# A nanobody against a bacterial rhodanese domain-containing protein

Target, a bacterial rhodanese domain-containing protein: MRSILDAKTPVAVVDARTAQYDDGKRISGAISLPADSSTEAIEKALPDKNQLVVTYCSNLKCPASKILSEKLIEMGYKNVLKYPDGLEGWLQAGQPAAEASKPM

Starting nanobody: QVQLQESGGGLVQAGGSLRLSCAASGSISSIDFMGWYRQAPGKQREFVAISIFDETREAGSVKGRFTISRDNAKNTVYLQMNSLEPEDTAVYYCNVYWGGIHYWGQGTQVTVSA

In silico complex, binder last:
Amino acid sequence: MRSILDAKTPVAVVDARTAQYDDGKRISGAISLPADSSTEAIEKALPDKNQLVVTYCSNLKCPASKILSEKLIEMGYKNVLKYPDGLEGWLQAGQPAAEASKPM
Amino acid sequence: QVQLQESGGGLVQAGGSLRLSCAASGSISSIDFMGWYRQAPGKQREFVAISIFDETREAGSVKGRFTISRDNAKNTVYLQMNSLEPEDTAVYYCNVYWGGIHYWGQGTQVTVSA
């Protein structure tokens, strides 16, 4: 089974932060798909409209996740959810993060 | 390492109900992404329901009939399946997304007879 087959990913976790808010930290396994992406870029990243997609951004105050989710729904994506607590919530839940870039 | 143990599948007549359970174990903290998928013979695996923190979503094809819930203290997710139809016949898989990795159960067979 090839690891790059998007149609077989059980959930696509996408980071909706635009460049000015993307600090380089990311939910493990997520991809960058900024809320201001073109429809062409979105379709390239998420070619299957039936793919379950979860959008997130930094935290509860960040609007980018909602903006992207609404755009995905308008584009015909059938299964779109938001993760409102965002990267903060993921880290607070004790999930392993890729924090090997600059310890100490 | 996450290990998943599914239970609750079986044979049921149309209109009946089943409750699936999936318990997650291993060297893990809390799990925020837990869900159910199914695969019928000759079809692609499809989304059924997911629980993400306080949020839940059921697929349109099962909405109103299936309800996902979970017990965070036990790292266990449930799928209550009501008003079952023969088209719901499939192998049902539990999925956990933890640490950027998708973990799958072995699957439990649900068969709905007319």

All structures and binding effects here are model predictions, and experiments might show something different.

## CDR3 at the target's P10, and CDR2 along its strands

The first variant is N95A, in CDR3, where the asparagine rests against the target's P10. The prediction is essentially no change in affinity, so the starting nanobody remains the working design. Alanine still meets that proline, while the binder's Y97 and H102 pick up target V11 and T9, respectively. The amide appears dispensable for this contact.

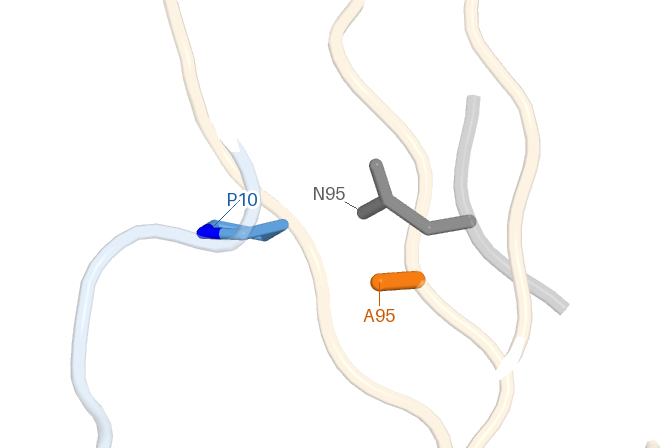
N95A beside target P10, with the old side chain in gray, the new one in orange and the target in blue. Here and below, any dashes link polar atoms that lie close in one sampled model; the description keeps to bonds found in a majority of the models.

I52V and R57M both alter CDR2. I52 lies against target V54 and Y83, while R57 touches target L81 and hydrogen bonds to the backbone of K78 and V80. With this pair, predicted binding comes out stronger, and both mutations enter the working design. V52 keeps its partners and adds target L81, which the binder's E55 now also reaches. M57 gives up the hydrogen bonds and lies along target N79 and L81, and the binder's N95 eases off target P10. Better nonpolar packing around the target's L81 is a plausible reason, though neither mutation can be credited alone.

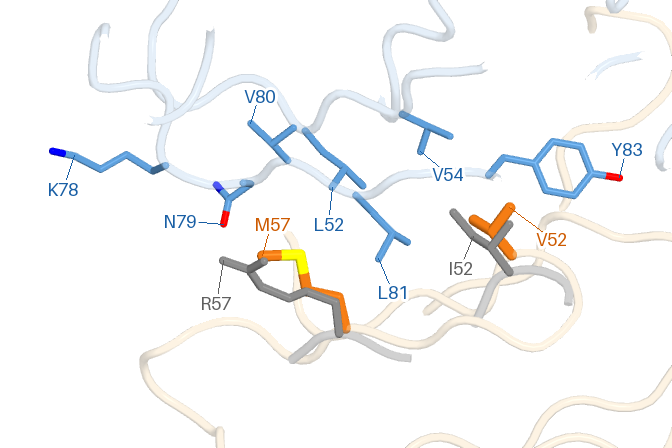
R57M and I52V with target L52, V54, K78 to L81, and Y83.

## CDR1 and the neighboring loops

The next variant combines E55R, M57V, Y97Q and G100V. E55 contacts target L81 and P84, and M57 contacts target N79 and L81. In CDR3, Y97 leans on target V13 and hydrogen bonds to the backbone of target S28, while G100 grazes target S28 and G29. Judged against the working design, the modelled hold is far looser. The model cannot place this nanobody reliably, so its contacts cannot tell us which mutation is responsible.

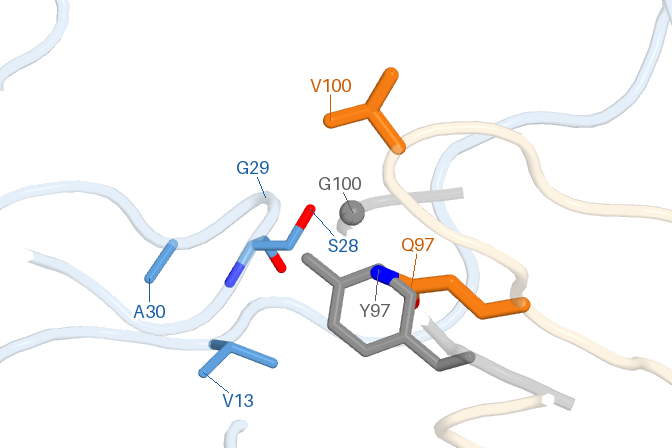
Y97Q and G100V with target V13, S28, G29 and A30.

S29V, S30W, I50L and Y97T span all three loops. In CDR1, S29 hydrogen bonds to the backbone of target G94, and S30 bonds to the backbone of target A93 and, through its own backbone, to target Q95. I50 touches target L52, and Y97 bridges target V13 and S28. Given these mutations, the model expects greatly diminished binding. No dependable bound arrangement emerges. Removing both serine hydroxyls may contribute, but nothing isolates that effect.

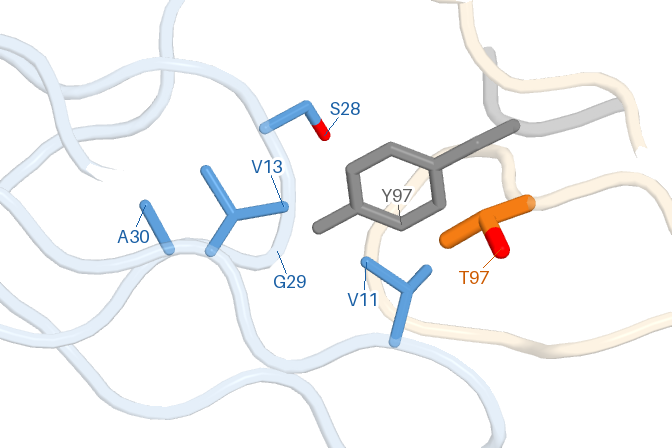
Y97T with target V11, V13, S28, G29 and A30.

S30Q lengthens the residue bonded to target A93 and Q95, and H102L replaces a CDR3 histidine that sits against target P10. The prediction is a loss in affinity. L102 spreads across target T9, P10 and V11, but Q30 only brushes the serine's partners. The binder also loses contacts from D32 to target Y83, V52 to target V54 and F53 to target D85. These losses may outweigh whatever leucine adds.

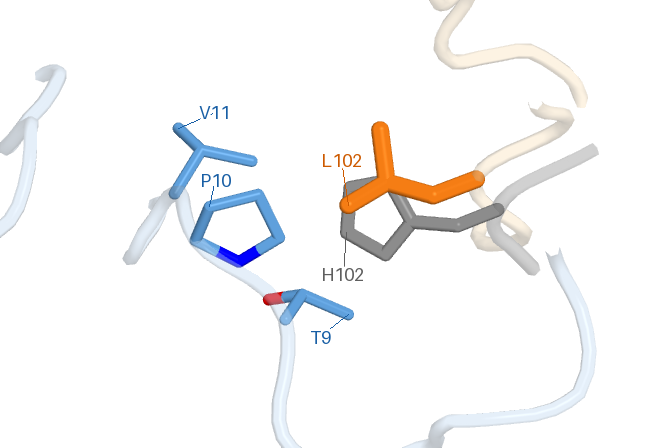
H102L with target T9, P10 and V11.

S29F, D32G, F33G and M57E come next. S29 and D32 hydrogen bond to target G94 and Y83, respectively; F33 nestles among target V13, V54 and W90; and M57 covers target N79 and L81. With these changes, computed binding comes out far weaker. The model settles on no clear complex. Stripping a ring from one hydrophobic patch and putting a charge on another could both be costly, but their effects cannot be separated.

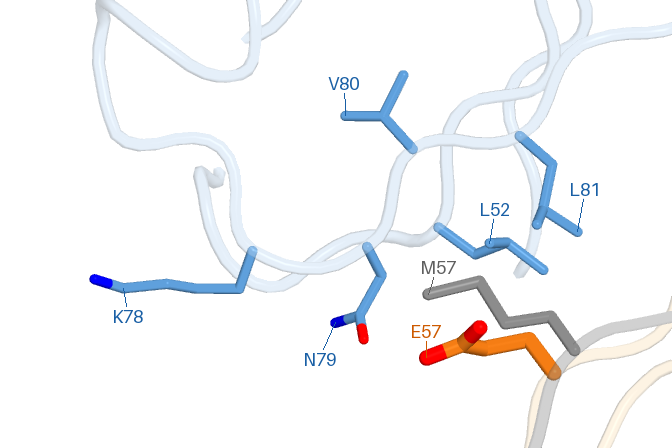
M57E with target L52 and K78 to L81.

## Around the target's S28 and Q95 loops

Y97S, on its own, removes the ring on target V13 and the reach needed to bond to the backbone of target S28. The predicted hold is neither clearly firmer nor looser, and the working design keeps tyrosine. S97 finds no lasting partner, and the nanobody shifts. Its S30 gains a hydrogen bond to target Q95, F33 gains target V11 and F53 gains target W90, while contacts with target V54 and the bond from D32 to target Y83 disappear. The rearrangement may compensate for the missing ring.

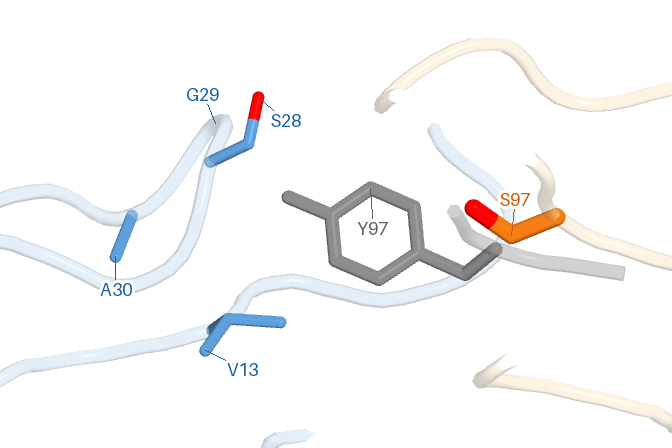
Y97S with target V13, S28, G29 and A30.

S30N changes only the serine bonded to target A93 and Q95. The model expects diminished binding. Asparagine merely skims both residues, and both hydrogen bonds are gone. An amide can form such bonds in principle, so the likely problem is geometry: its polar atoms sit farther out than serine's hydroxyl.

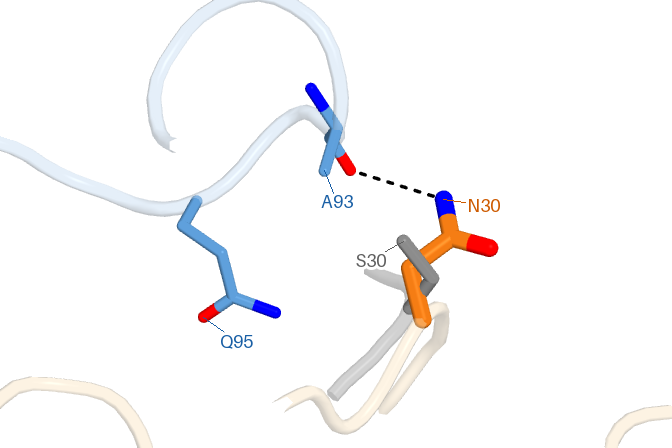
S30N with target A93 and Q95.

F53S, T56K, N95S and Y97A arrive together. F53 lies against target Y83 and D85, T56 and N95 lightly touch target L81 and P10, respectively, and Y97 engages target V13 and S28. This variant shows a predicted loss in affinity. S53 retains target Y83 and hydrogen bonds to D85, K56 remains marginal, and S95 and A97 fall out of contact. Although H102 adds target V11, losing two aromatic rings probably costs more than the new contacts repay.

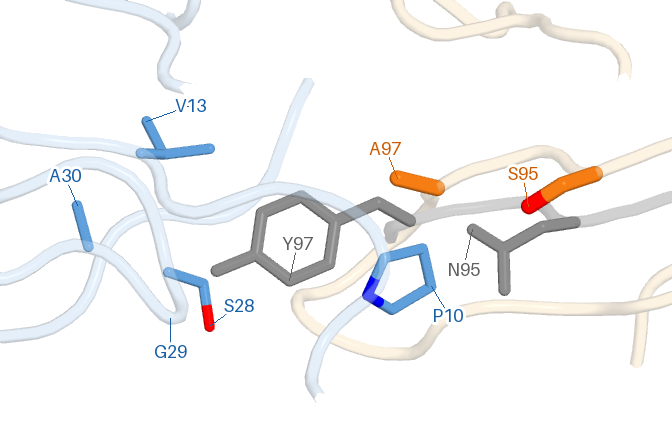
Y97A and N95S with target P10, V13 and S28 to A30.

Y97D puts an acid in place of the tyrosine at target V13 and S28. With it, modelled binding comes out weaker. Aspartate makes no persistent contact, but neither does serine, which is tolerated here, so ring loss is an incomplete explanation. A carboxylate may be costly beside a nonpolar surface, and the shift seen with serine does not appear.

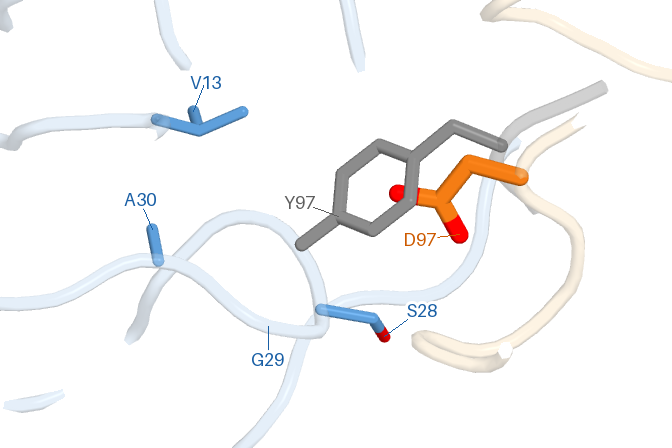
Y97D with target V13, S28, G29 and A30.

S29P replaces the serine that hydrogen bonds to the backbone of target G94. Against the working design, the computed hold is about as firm, and serine stays. Proline has no regular partner on the target. Perhaps the bond is worth little, or a stiffer loop offsets its loss; the contacts do not say.

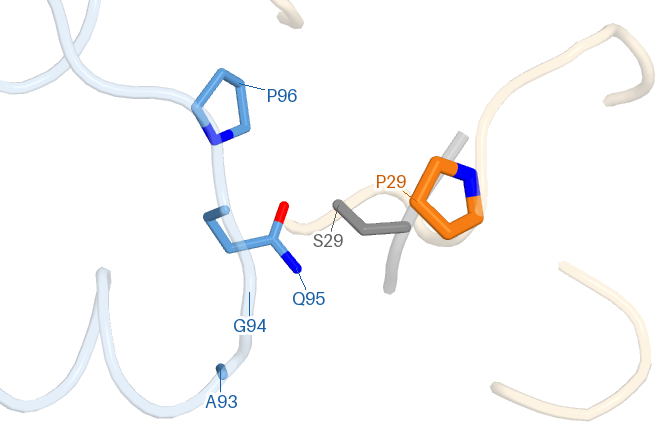
S29P with target A93, G94, Q95 and P96.

G99D adds a side chain in CDR3 where glycine only just reaches target S28 and P96. The model expects improved binding, and the working design takes up D99. Aspartate hydrogen bonds to target S28 and rests against P96, which likely explains the gain. Elsewhere, D32 switches its bond from target Y83 to Q95, F53 trades target D85 for W90, F33 adds target V11, and V52 loses target V54. Compare position 97, where the same side chain finds no bonding partner.

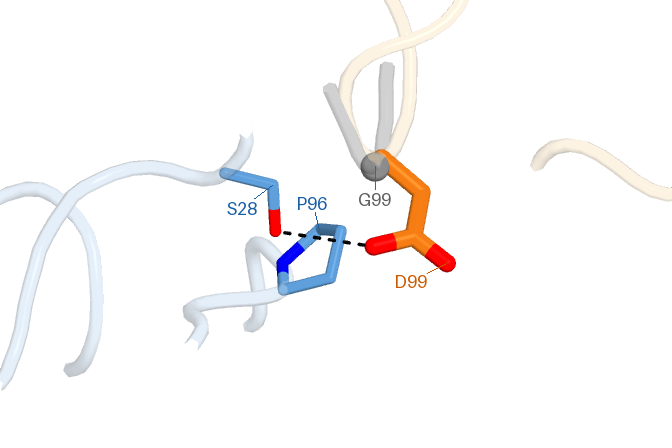
G99D with target S28 and P96.

## The surface around the target's W90 and Q95

I28S, F33I, Y97F and H102N form the next variant. I28 has no consistent target contact, F33 touches target V11, V13, V54 and W90, Y97 meets target V13 and S28, and H102 meets target P10. The prediction is a large loss in affinity. I33 retains only target W90, and F97 contacts target V11, V13 and G29 but lacks tyrosine's hydrogen bond. The binder's S28 stays unengaged, N102 keeps target P10, and S30 and D32 gain contacts with target Q95. Thinner packing and the lost bond may matter together, but no single cause is established.

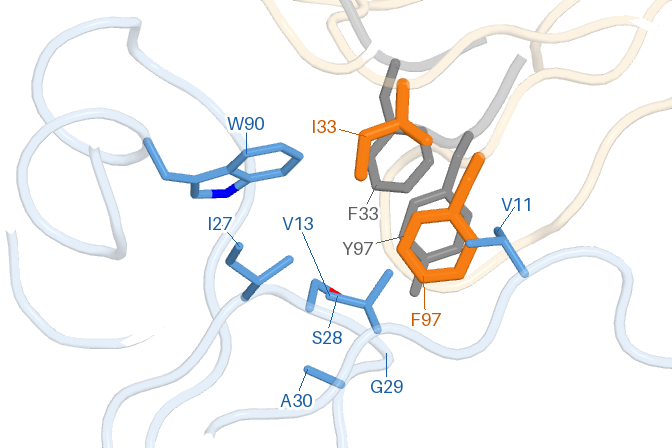
Y97F and F33I with target V11, V13, I27 to A30, and W90.

D32G removes the side chain that now hydrogen bonds to target Q95. Predicted binding comes out stronger, and G32 joins the working design. Glycine bonds to that glutamine through its backbone, as S30 now does too. V52 regains target V54, and Y97 takes over target V11 from F33 while losing its bond to target S28. Glycine probably lets the CDR1 backbone fit more closely. The same mutation appears in an earlier, much weaker predicted combination, so a group's result need not hold for each member.

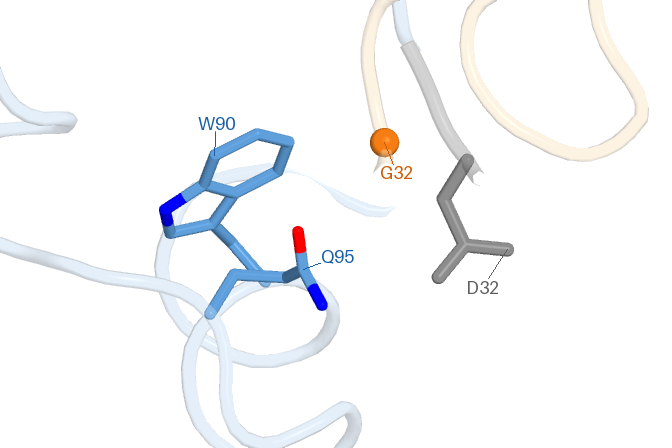
D32G with target W90 and Q95.

S30I and D54S change a serine bonded to target Q95 through both side chain and backbone, and a CDR2 aspartate with no fixed target partner. The modelled hold is neither appreciably firmer nor looser, so the pair is set aside. I30 keeps the backbone bond, S54 remains free, and Y97 gains a bond to the backbone of target G29. Keeping the backbone bond may distinguish isoleucine from asparagine and glutamine at position 30, although the surrounding design has also changed.

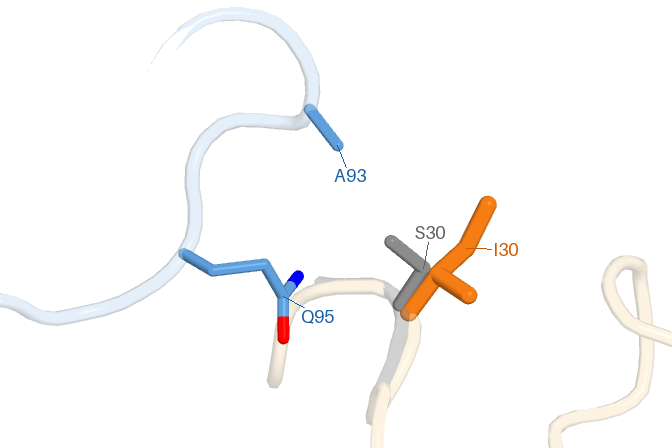
S30I with target A93 and Q95.

Now I28S, F33I and D54S are combined with Y97L. I28 and D54 stand clear of the target, F33 contacts target V13, V54 and W90, and Y97 contacts target V11 and V13. The model expects improved binding, and all four are carried forward. The new serines remain unengaged, I33 keeps only target W90, and L97 just skims target V11, V13 and S28. The gains lie elsewhere: S29 hydrogen bonds to target G94 and Q95, and I50 reaches target V11. Smaller residues at 33 and 97 may let their neighbors settle in. Yet I28S and F33I also appear in the variant with Y97F, so their value seems to depend on context, perhaps on G32 or L97.

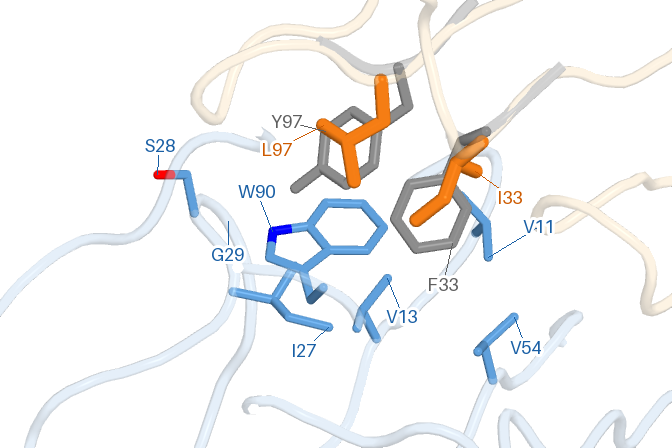
F33I and Y97L with target V11, V13, I27 to G29, V54 and W90.

## CDR3 beside the target's T9

H102N replaces a histidine that now hydrogen bonds to target T9 and lies against P10. The prediction is little or no change in affinity, and histidine stays. Asparagine keeps the proline contact without the hydrogen bond, suggesting that this bond contributes little.

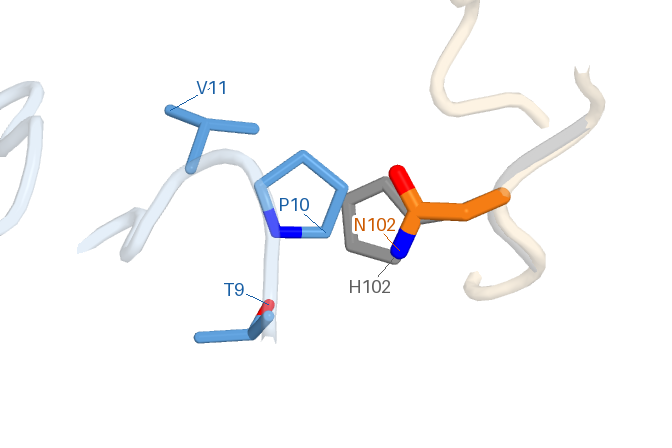
H102N with target T9, P10 and V11.

## The whole interface

The best design carries I28S, D32G, F33I, I52V, D54S, R57M, Y97L and G99D. It is predicted to bind far better than the starting nanobody, and its interface is modelled with confidence.

Final nanobody: QVQLQESGGGLVQAGGSLRLSCAASGSSSSIGIMGWYRQAPGKQREFVAISVFSETMEAGSVKGRFTISRDNAKNTVYLQMNSLEPEDTAVYYCNVLWDGIHYWGQGTQVTVSA

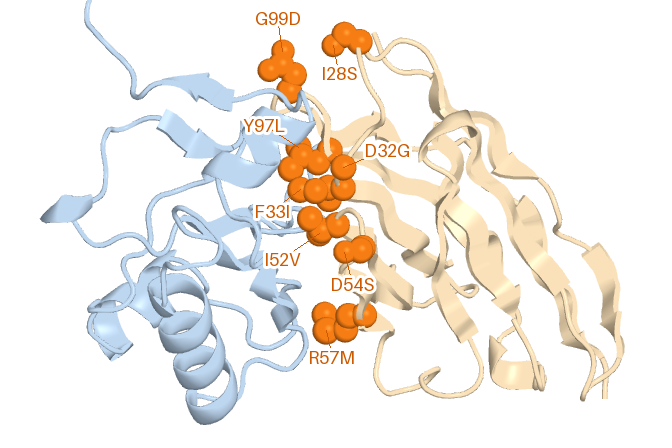
The final complex, with the target in pale blue, the binder in pale orange and side chains that differ from the start as orange spheres.

The predictions favor nonpolar side chains along the target's strands, with the binder's V52 and M57 around target L81 and an aromatic F53 across target Y83 and W90. The binder's F47 and I50 cover target L52, and Y37, N95, H102 and W104 surround target P10, although the framework residues are never varied.

At the target's loops, they favor compact hydrogen-bonding residues: S29, S30 and a flexible G32 around target Q95, and D99 at target S28, with W98 alongside on target P96. Binder positions 33 and 97 need not be aromatic, since isoleucine and leucine serve in the final combination.

They argue against amide side chains at binder position 30, aspartate at 97 and, less certainly, combinations that replace M57 or cut F33 or F53 down to a very small residue.